A nanobody against the small subunit of phenylpropionate dioxygenase

The surface this nanobody covered on its target, the small subunit of phenylpropionate dioxygenase from leotiomyceta, was a largely hydrophobic stretch of strands, bordered by helices, loops and the end of the chain. CDR3 made most of the contacts, with CDR1, CDR2 and the framework at the edges. All structures here were computed, and every change in binding was a prediction, not a measurement.

Target sequence: MAQATSDHELIRNCIARYCIGIDLRDWNTFSNAFLDNVKTWVGNLQTQHALTTQLIELTGDKTAQVTTYGKAIHFGVGKDEGKCVTAWGIYQDKLVKGIFNGQEDWRIAERKVTNQAPFSGDLSLIQI

Starting nanobody: QVQLVESGGGLVQPGGSLRLSCAASGSSIRNALVGWYRQAPGEQRESVASMTNDGNIKYADSVKGRFTISRDNAKNTVALQMNSLKPEDTAVYYCHALYYDLLGFAHYWGQGTQVTVSS

Folding the sequences together gives this model.
Amino acid sequence: MAQATSDHELIRNCIARYCIGIDLRDWNTFSNAFLDNVKTWVGNLQTQHALTTQLIELTGDKTAQVTTYGKAIHFGVGKDEGKCVTAWGIYQDKLVKGIFNGQEDWRIAERKVTNQAPFSGDLSLIQI
Amino acid sequence: QVQLVESGGGLVQPGGSLRLSCAASGSSIRNALVGWYRQAPGEQRESVASMTNDGNIKYADSVKGRFTISRDNAKNTVALQMNSLKPEDTAVYYCHALYYDLLGFAHYWGQGTQVTVSS
């Protein structure tokens, strides 16, 4: 199979770049998820962002809306090694299609994050 | 973006009571961790009370039995009832909300409200 990558797959990969970029500390991959390249991750814990339920809807020739469920597991480091805390979220994204790095692709233009449930685990990792 | 606005601070004599209120806008507090912090001049900001949306409440030892945190998700407000106030409770009190956002755990703070307990 050498099929052209569908808009659905490009959108899914775009959303994955956010998670993989954060979790692997690959900030080039992270920034390639967003239309605006000045996004800055503020967390210092090690993480895994597990995306699950997802609905992708094309809303025009170059626009899409995506709803994605995700849990963001955060692991303590140093003196906090062995502790974890998990956020339970819903991402509601608006994406746009364009030419990025010489190729047709998608970027997140807007993201709304809704916290779906209380944080689970050791809240001392995130309390001040 | 979430905005938090405190009210209810003021001057009160020792043994008196005040009720602080915090109005949140921009997002629901339903699933946020909410709380109150305070800071006296020259001191670090310290947690006074916190509440998860499933009802887990923590208080600083210095305020247990005297302060009560509550929330009203329908009005999108957080409150702190402060009874039996002492001079050492004098501080600026800040409303706090903690959300998970696209850039990680996001802490939102109000502007603060002054509480002064003096005879």

Residues are numbered sequentially along each chain, not by an antibody scheme. Mutated residues always belong to the binder, and the residues they touch to the target. Each design was built on the best design so far and compared with it.

The first design combined Tyr100→Arg, Leu103→Ile and Phe105→Gly in CDR3. Tyr100 had hydrogen-bonded to target His49 and Asn115 and lain against Ala72, His74, Ala87 and Phe119. Leu103 had touched Thr40 and bonded backbone to backbone with Val42, while Phe105 had covered His74, Val85, Ala87, Phe119 and Ile126. The combination was likely a major setback. No reliable complex emerged, plausibly because two rings were removed from a hydrophobic surface.

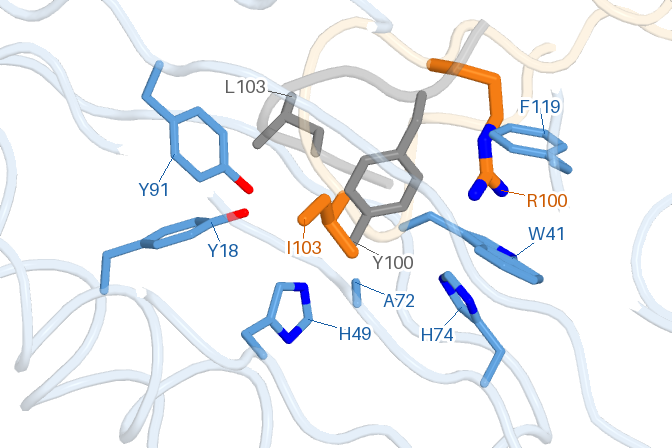
Tyr100→Arg and Leu103→Ile near target His49, His74 and Phe119, with old side chains gray, new ones orange and target residues blue. Throughout, dashed lines are the polar contacts of just the one model drawn; the text counts only contacts that most of the models share.

The next design paired Asn53→Phe, at a CDR2 contact with target Pro118, with Phe105→Val. For binding, the pair was predicted to be very harmful. The binder could not be placed reliably; valine may have been too short to replace the ring, though Phe53 could share the blame.

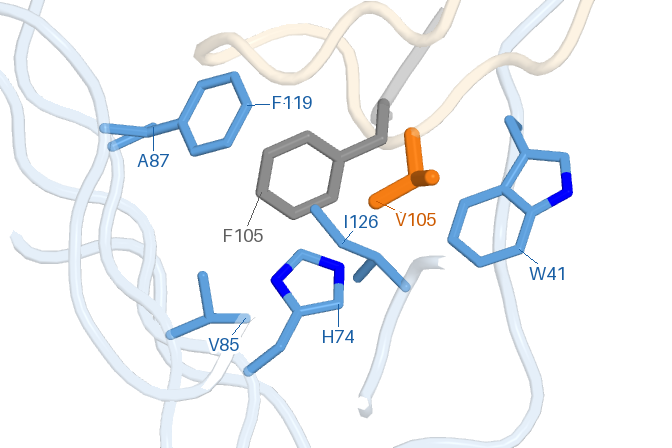
Phe105→Val among target His74, Val85, Ala87, Phe119 and Ile126.

Asn31→Lys and Leu98→His followed. In CDR1, Asn31 had hydrogen-bonded to the target backbone at Asn115 and Gln116; Leu98 had rested on Phe119 and Ile126. This variant was modelled as a far weaker binder. Its position was uncertain, but lysine probably could not reproduce the short amide's bonds, and histidine brought polarity to a greasy contact.

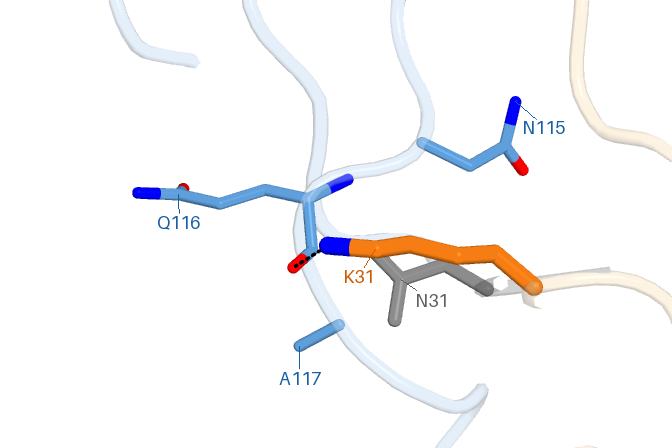
Asn31→Lys beside target Asn115, Gln116 and Ala117.

Leu33→Ile, at a contact with target Gln127, came with Phe105→Leu. With these introduced, predicted affinity fell. Ile33 met Phe119 and Ile126 instead. Leu105 kept His74, Phe119 and Ile126 and gained Trp41 but lost Val85 and Ala87, suggesting that it covered the strands less well than a flat ring.

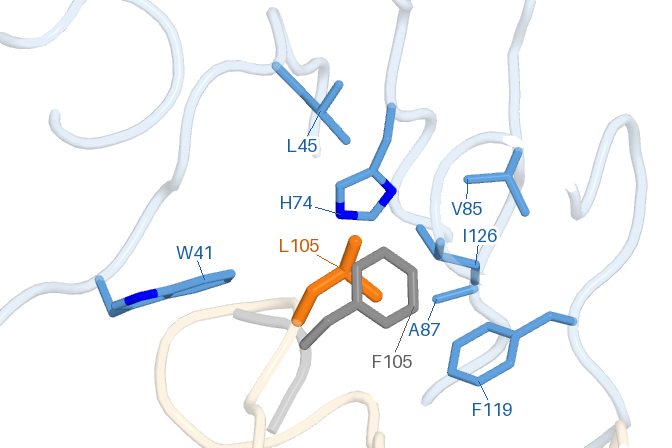
Phe105→Leu with target Trp41, His74, Val85, Ala87 and Ile126.

Leu33→Trp, Asn53→Tyr and Leu103→Glu altered residues touching target Gln127, Pro118 and Thr40, respectively. In comparison to the starting design, this binder showed a predicted loss of affinity. With no dependable structure, added bulk and added charge both remained possible causes.

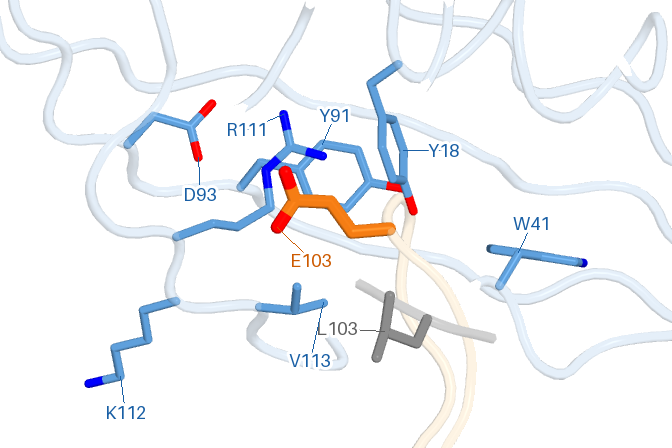
Leu103→Glu, laid onto the earlier design's pose, with target Tyr18, Trp41 and Arg111.

Asn53→Ser, Tyr99→Trp and Asp101→Asn came next. Asn53 had touched target Pro118 and Tyr99 had touched Asn115, while Asp101 only grazed Tyr18 and Val113. The set was likely an improvement, and all three were carried forward. The new side chains only brushed the target, so contacts did not explain the gain, although removing a charge near hydrophobic residues may have helped.

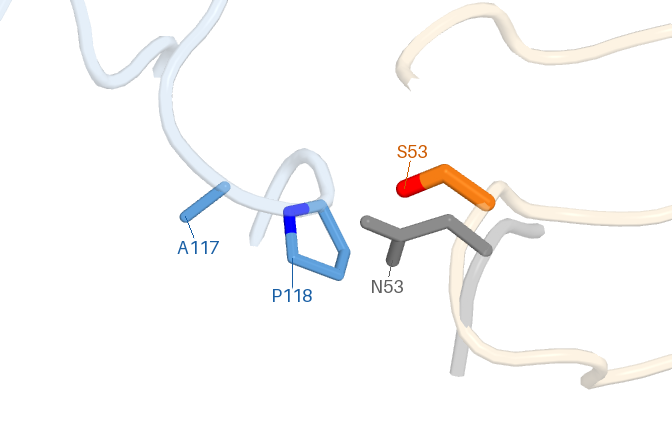
Asn53→Ser beside target Ala117 and Pro118.

Thr52→Leu and Gly55→Asp both lay in CDR2, where Thr52 had just reached target Leu123 and Gly55 had no lasting contact. For binding, the pair was computed to be beneficial, and both joined the best design so far. Leu52 settled against Pro118, Phe119 and Leu123, while Asp55 stayed clear of the target. Filling that hydrophobic patch was the probable reason, though leucine was not tested alone.

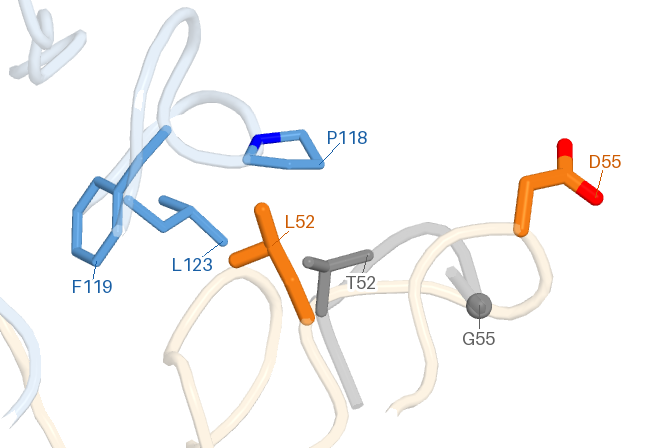
Thr52→Leu and Gly55→Asp, with target Pro118, Phe119 and Leu123.

Leu52→Ser was then combined with Asn56→Ser and His107→Phe. Asn56 had skimmed target Leu123, and His107 had hydrogen-bonded to the Ile126 backbone and leaned on Ile128. The variant was predicted to be a much weaker binder. No trustworthy arrangement was found, but serine could hardly fill leucine's place, and a phenylalanine side chain cannot make histidine's hydrogen bond.

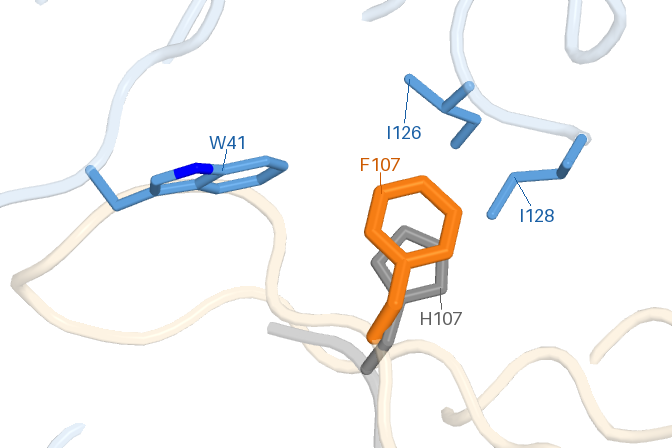
His107→Phe near target Trp41, Ile126 and Ile128.

Asn56→Phe, at that slight contact with target Leu123, was paired with Phe105→Asp on the hydrophobic strands. With these introduced, computed affinity fell sharply. The complex was poorly defined. Burying a carboxylate there would cost it its water, making Asp105 the likelier cause.

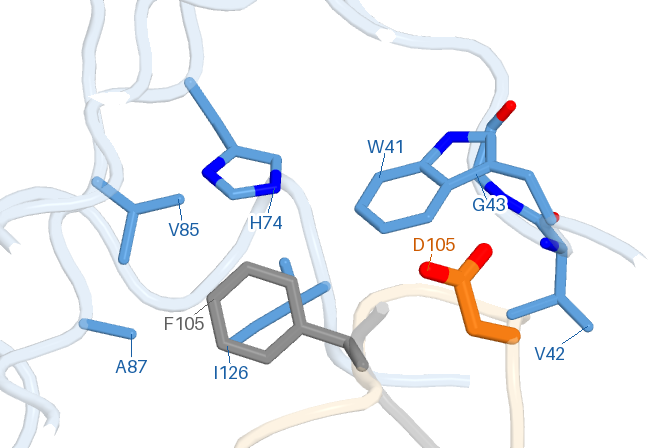
Phe105→Asp, laid onto the earlier design's pose, with target His74, Val85, Ala87 and Ile126.

Tyr100→Arg returned with Leu103→Pro. By now Tyr100 also touched target Trp41, and Leu103 touched Lys39 as well as Thr40. In comparison to the best design so far, this binder showed a large predicted loss of affinity. Arg100 hydrogen-bonded to His49 and His74 but lost Trp41 and Ala72. Pro103 reached Tyr18 and Phe30, yet the Val42 bond vanished, as did binder Leu102's backbone bond to target Tyr18. Proline lacks a backbone NH and restricts a loop's shape, which may have displaced CDR3.

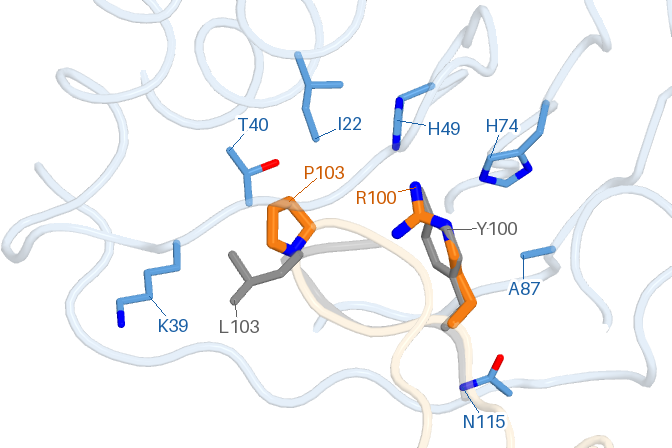
Tyr100→Arg and Leu103→Pro with target Lys39, Thr40, His49 and His74.

Asn31→Ser and Leu33→Met changed CDR1, where Asn31 had bonded to the target backbone and touched Pro118, and Leu33 now touched Phe119 and Gln127. The pair was likely a setback. Ser31 kept the Asn115 bond but lost Gln116 and Pro118, and Met33 lost Phe119. Either loss could have loosened this edge.

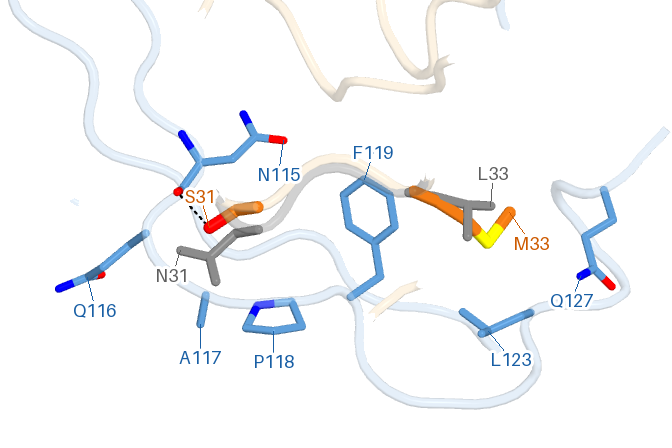
Asn31→Ser and Leu33→Met along target Asn115, Gln116, Phe119 and Gln127.

Arg30→Tyr, at a glancing contact with target Asn115, accompanied Tyr100→Arg and Phe105→Trp, which replaced both rings beside His74 and Phe119. For binding, the set was predicted to be severely harmful. The model gave no convincing placement. Arginine again put charge in hydrophobic surroundings, and tryptophan may have been too large.

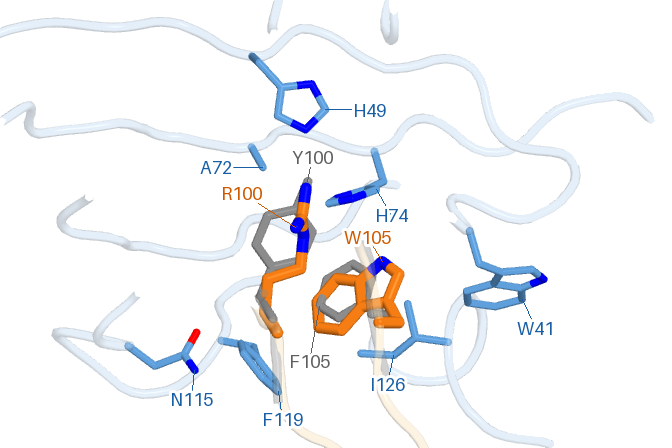
Tyr100→Arg and Phe105→Trp with target Trp41, His49, His74 and Phe119.

Leu33→Val shortened the side chain touching target Phe119 and Gln127, and Tyr100→Phe removed the hydroxyl from the residue bonded to His49. This variant was modelled as a weaker binder. Val33 lost Gln127. Phe100 kept most ring contacts and gained Tyr91, but lost Trp41 and the His49 bond; binder Leu103 also lost its bond to target Val42. The hydroxyl may therefore have helped to position the loop.

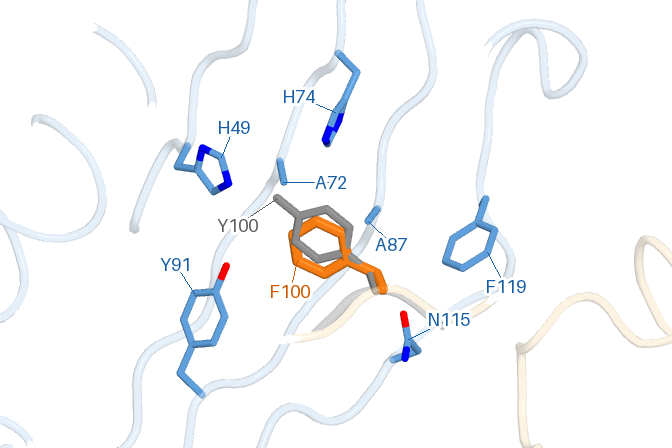
Tyr100→Phe among target His49, His74, Tyr91 and Phe119.

Asn31→Leu, Trp99→Phe and Phe105→Tyr changed, in turn, the amide bonded to the target backbone, a ring grazing Asn115 and Phe119, and the ring over Val85. With these introduced, predicted affinity dropped steeply. Leu31 stayed in contact without hydrogen bonds, and Phe99 remained marginal. Tyr105 gained Trp41 and a bond to His74 but lost Val85. The new bond apparently could not repay the lost ones or the cost of burying a hydroxyl.

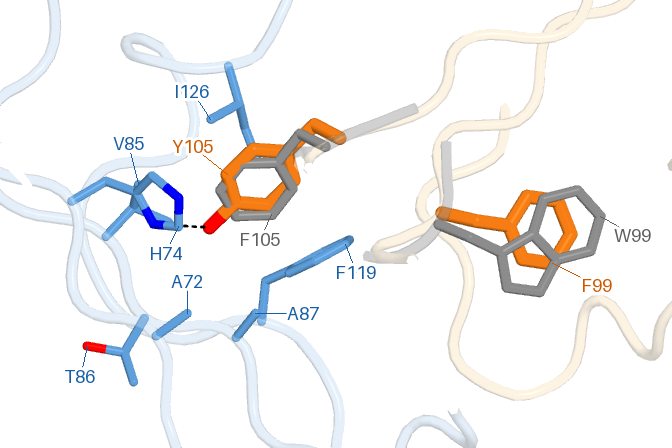
Phe105→Tyr and Trp99→Phe, with target His74, Val85, Ala87 and Phe119.

Leu102→Phe was paired with Phe105→Val. Leu102 had touched target Phe34, Lys39 and Arg111, besides bonding to Tyr18. In comparison to the best design so far, this binder showed a computed loss of affinity. Phe102 kept that bond and traded Lys39 for contact with Tyr18 and Val113. Val105 reached only Phe119 and Ile126, and binder Leu103's bond to target Val42 disappeared. Uncovering the strands probably outweighed anything Phe102 added.

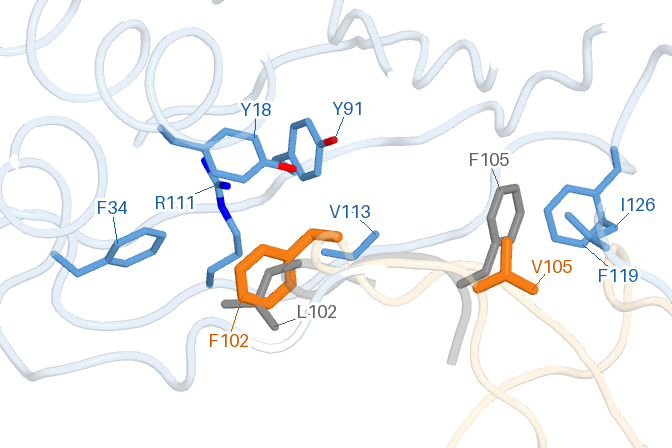
Leu102→Phe and Phe105→Val with target Tyr18, Phe34, Phe119 and Ile126.

Leu52→Arg and Leu103→Pro replaced the leucines on the target's Pro118 patch and beside its Thr40. The pair was likely a large setback. Arg52 retained only Leu123, and Pro103 shifted toward Tyr18, Ile22 and Phe30, bonding to His49 in place of Val42. Charge seemed ill suited to the patch, and proline again cost the backbone pairing.

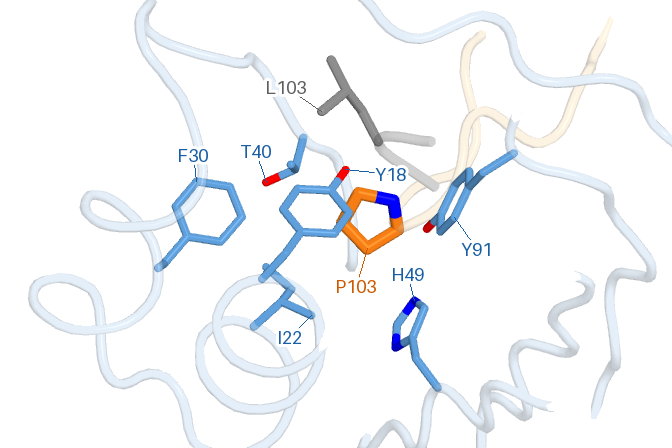
Leu103→Pro, with the old binder laid onto the new pose, near target Tyr18, Phe30, Thr40 and His49.

Asp54→Pro changed a residue that no longer held any target contact, while Trp99→Tyr restored the original residue at a light contact with target Asn115 and Phe119. For binding, the pair was predicted to be beneficial, and both were kept. Contacts were unchanged and offered no explanation, though proline might have stiffened CDR2.

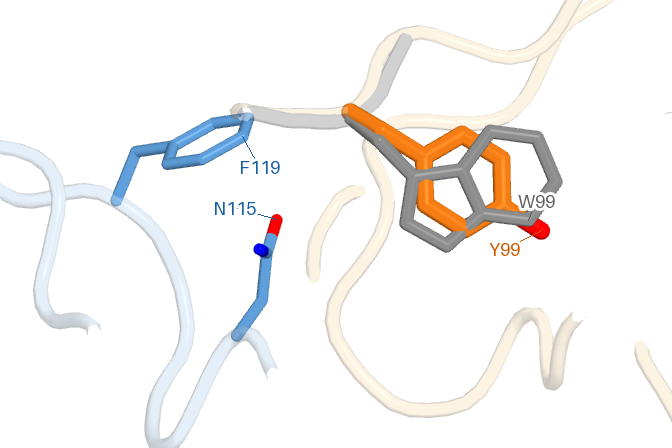
Trp99→Tyr beside target Asn115 and Phe119.

That design was the best overall, with a confidently modelled interface and much stronger predicted binding than the start. It carried Thr52→Leu, Asn53→Ser, Asp54→Pro, Gly55→Asp and Asp101→Asn.

Final nanobody: QVQLVESGGGLVQPGGSLRLSCAASGSSIRNALVGWYRQAPGEQRESVASMLSPDNIKYADSVKGRFTISRDNAKNTVALQMNSLKPEDTAVYYCHALYYNLLGFAHYWGQGTQVTVSS

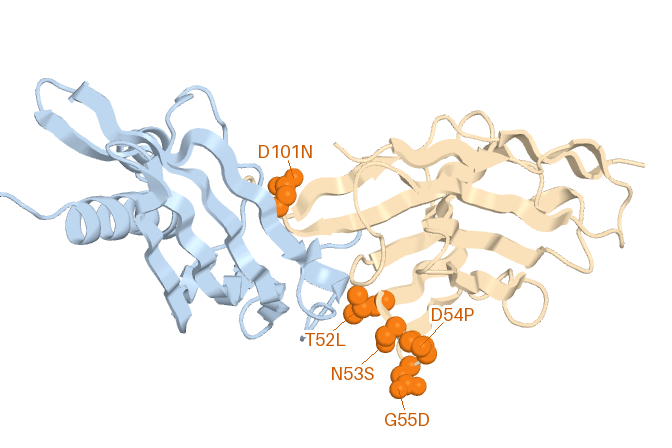
The final complex, target pale blue and binder pale orange, with side chains that differ from the start as orange spheres.

Mutations always came in groups, so each position's role is an inference. The predictions favored two rings in the binder's CDR3: Tyr100, able to bond to target His49, and Phe105, covering target His74, Val85, Ala87, Phe119 and Ile126. They also favored leucines at binder positions 102 and 103, with backbones bonded to target Tyr18 and Val42. Around that core, they favored binder Leu52 on the target's Pro118, Phe119 and Leu123 patch, Leu33 and Leu98 at nonpolar contacts, and Asn31 and His107 as partners for the target backbone.

The predictions went against designs with charge at binder positions 52, 100, 103 or 105, proline at 103, or any tested replacement for Phe105. The favored route kept the CDR3 anchors intact and refined the margin around CDR2, with a hydrophobic side chain where it could reach the target.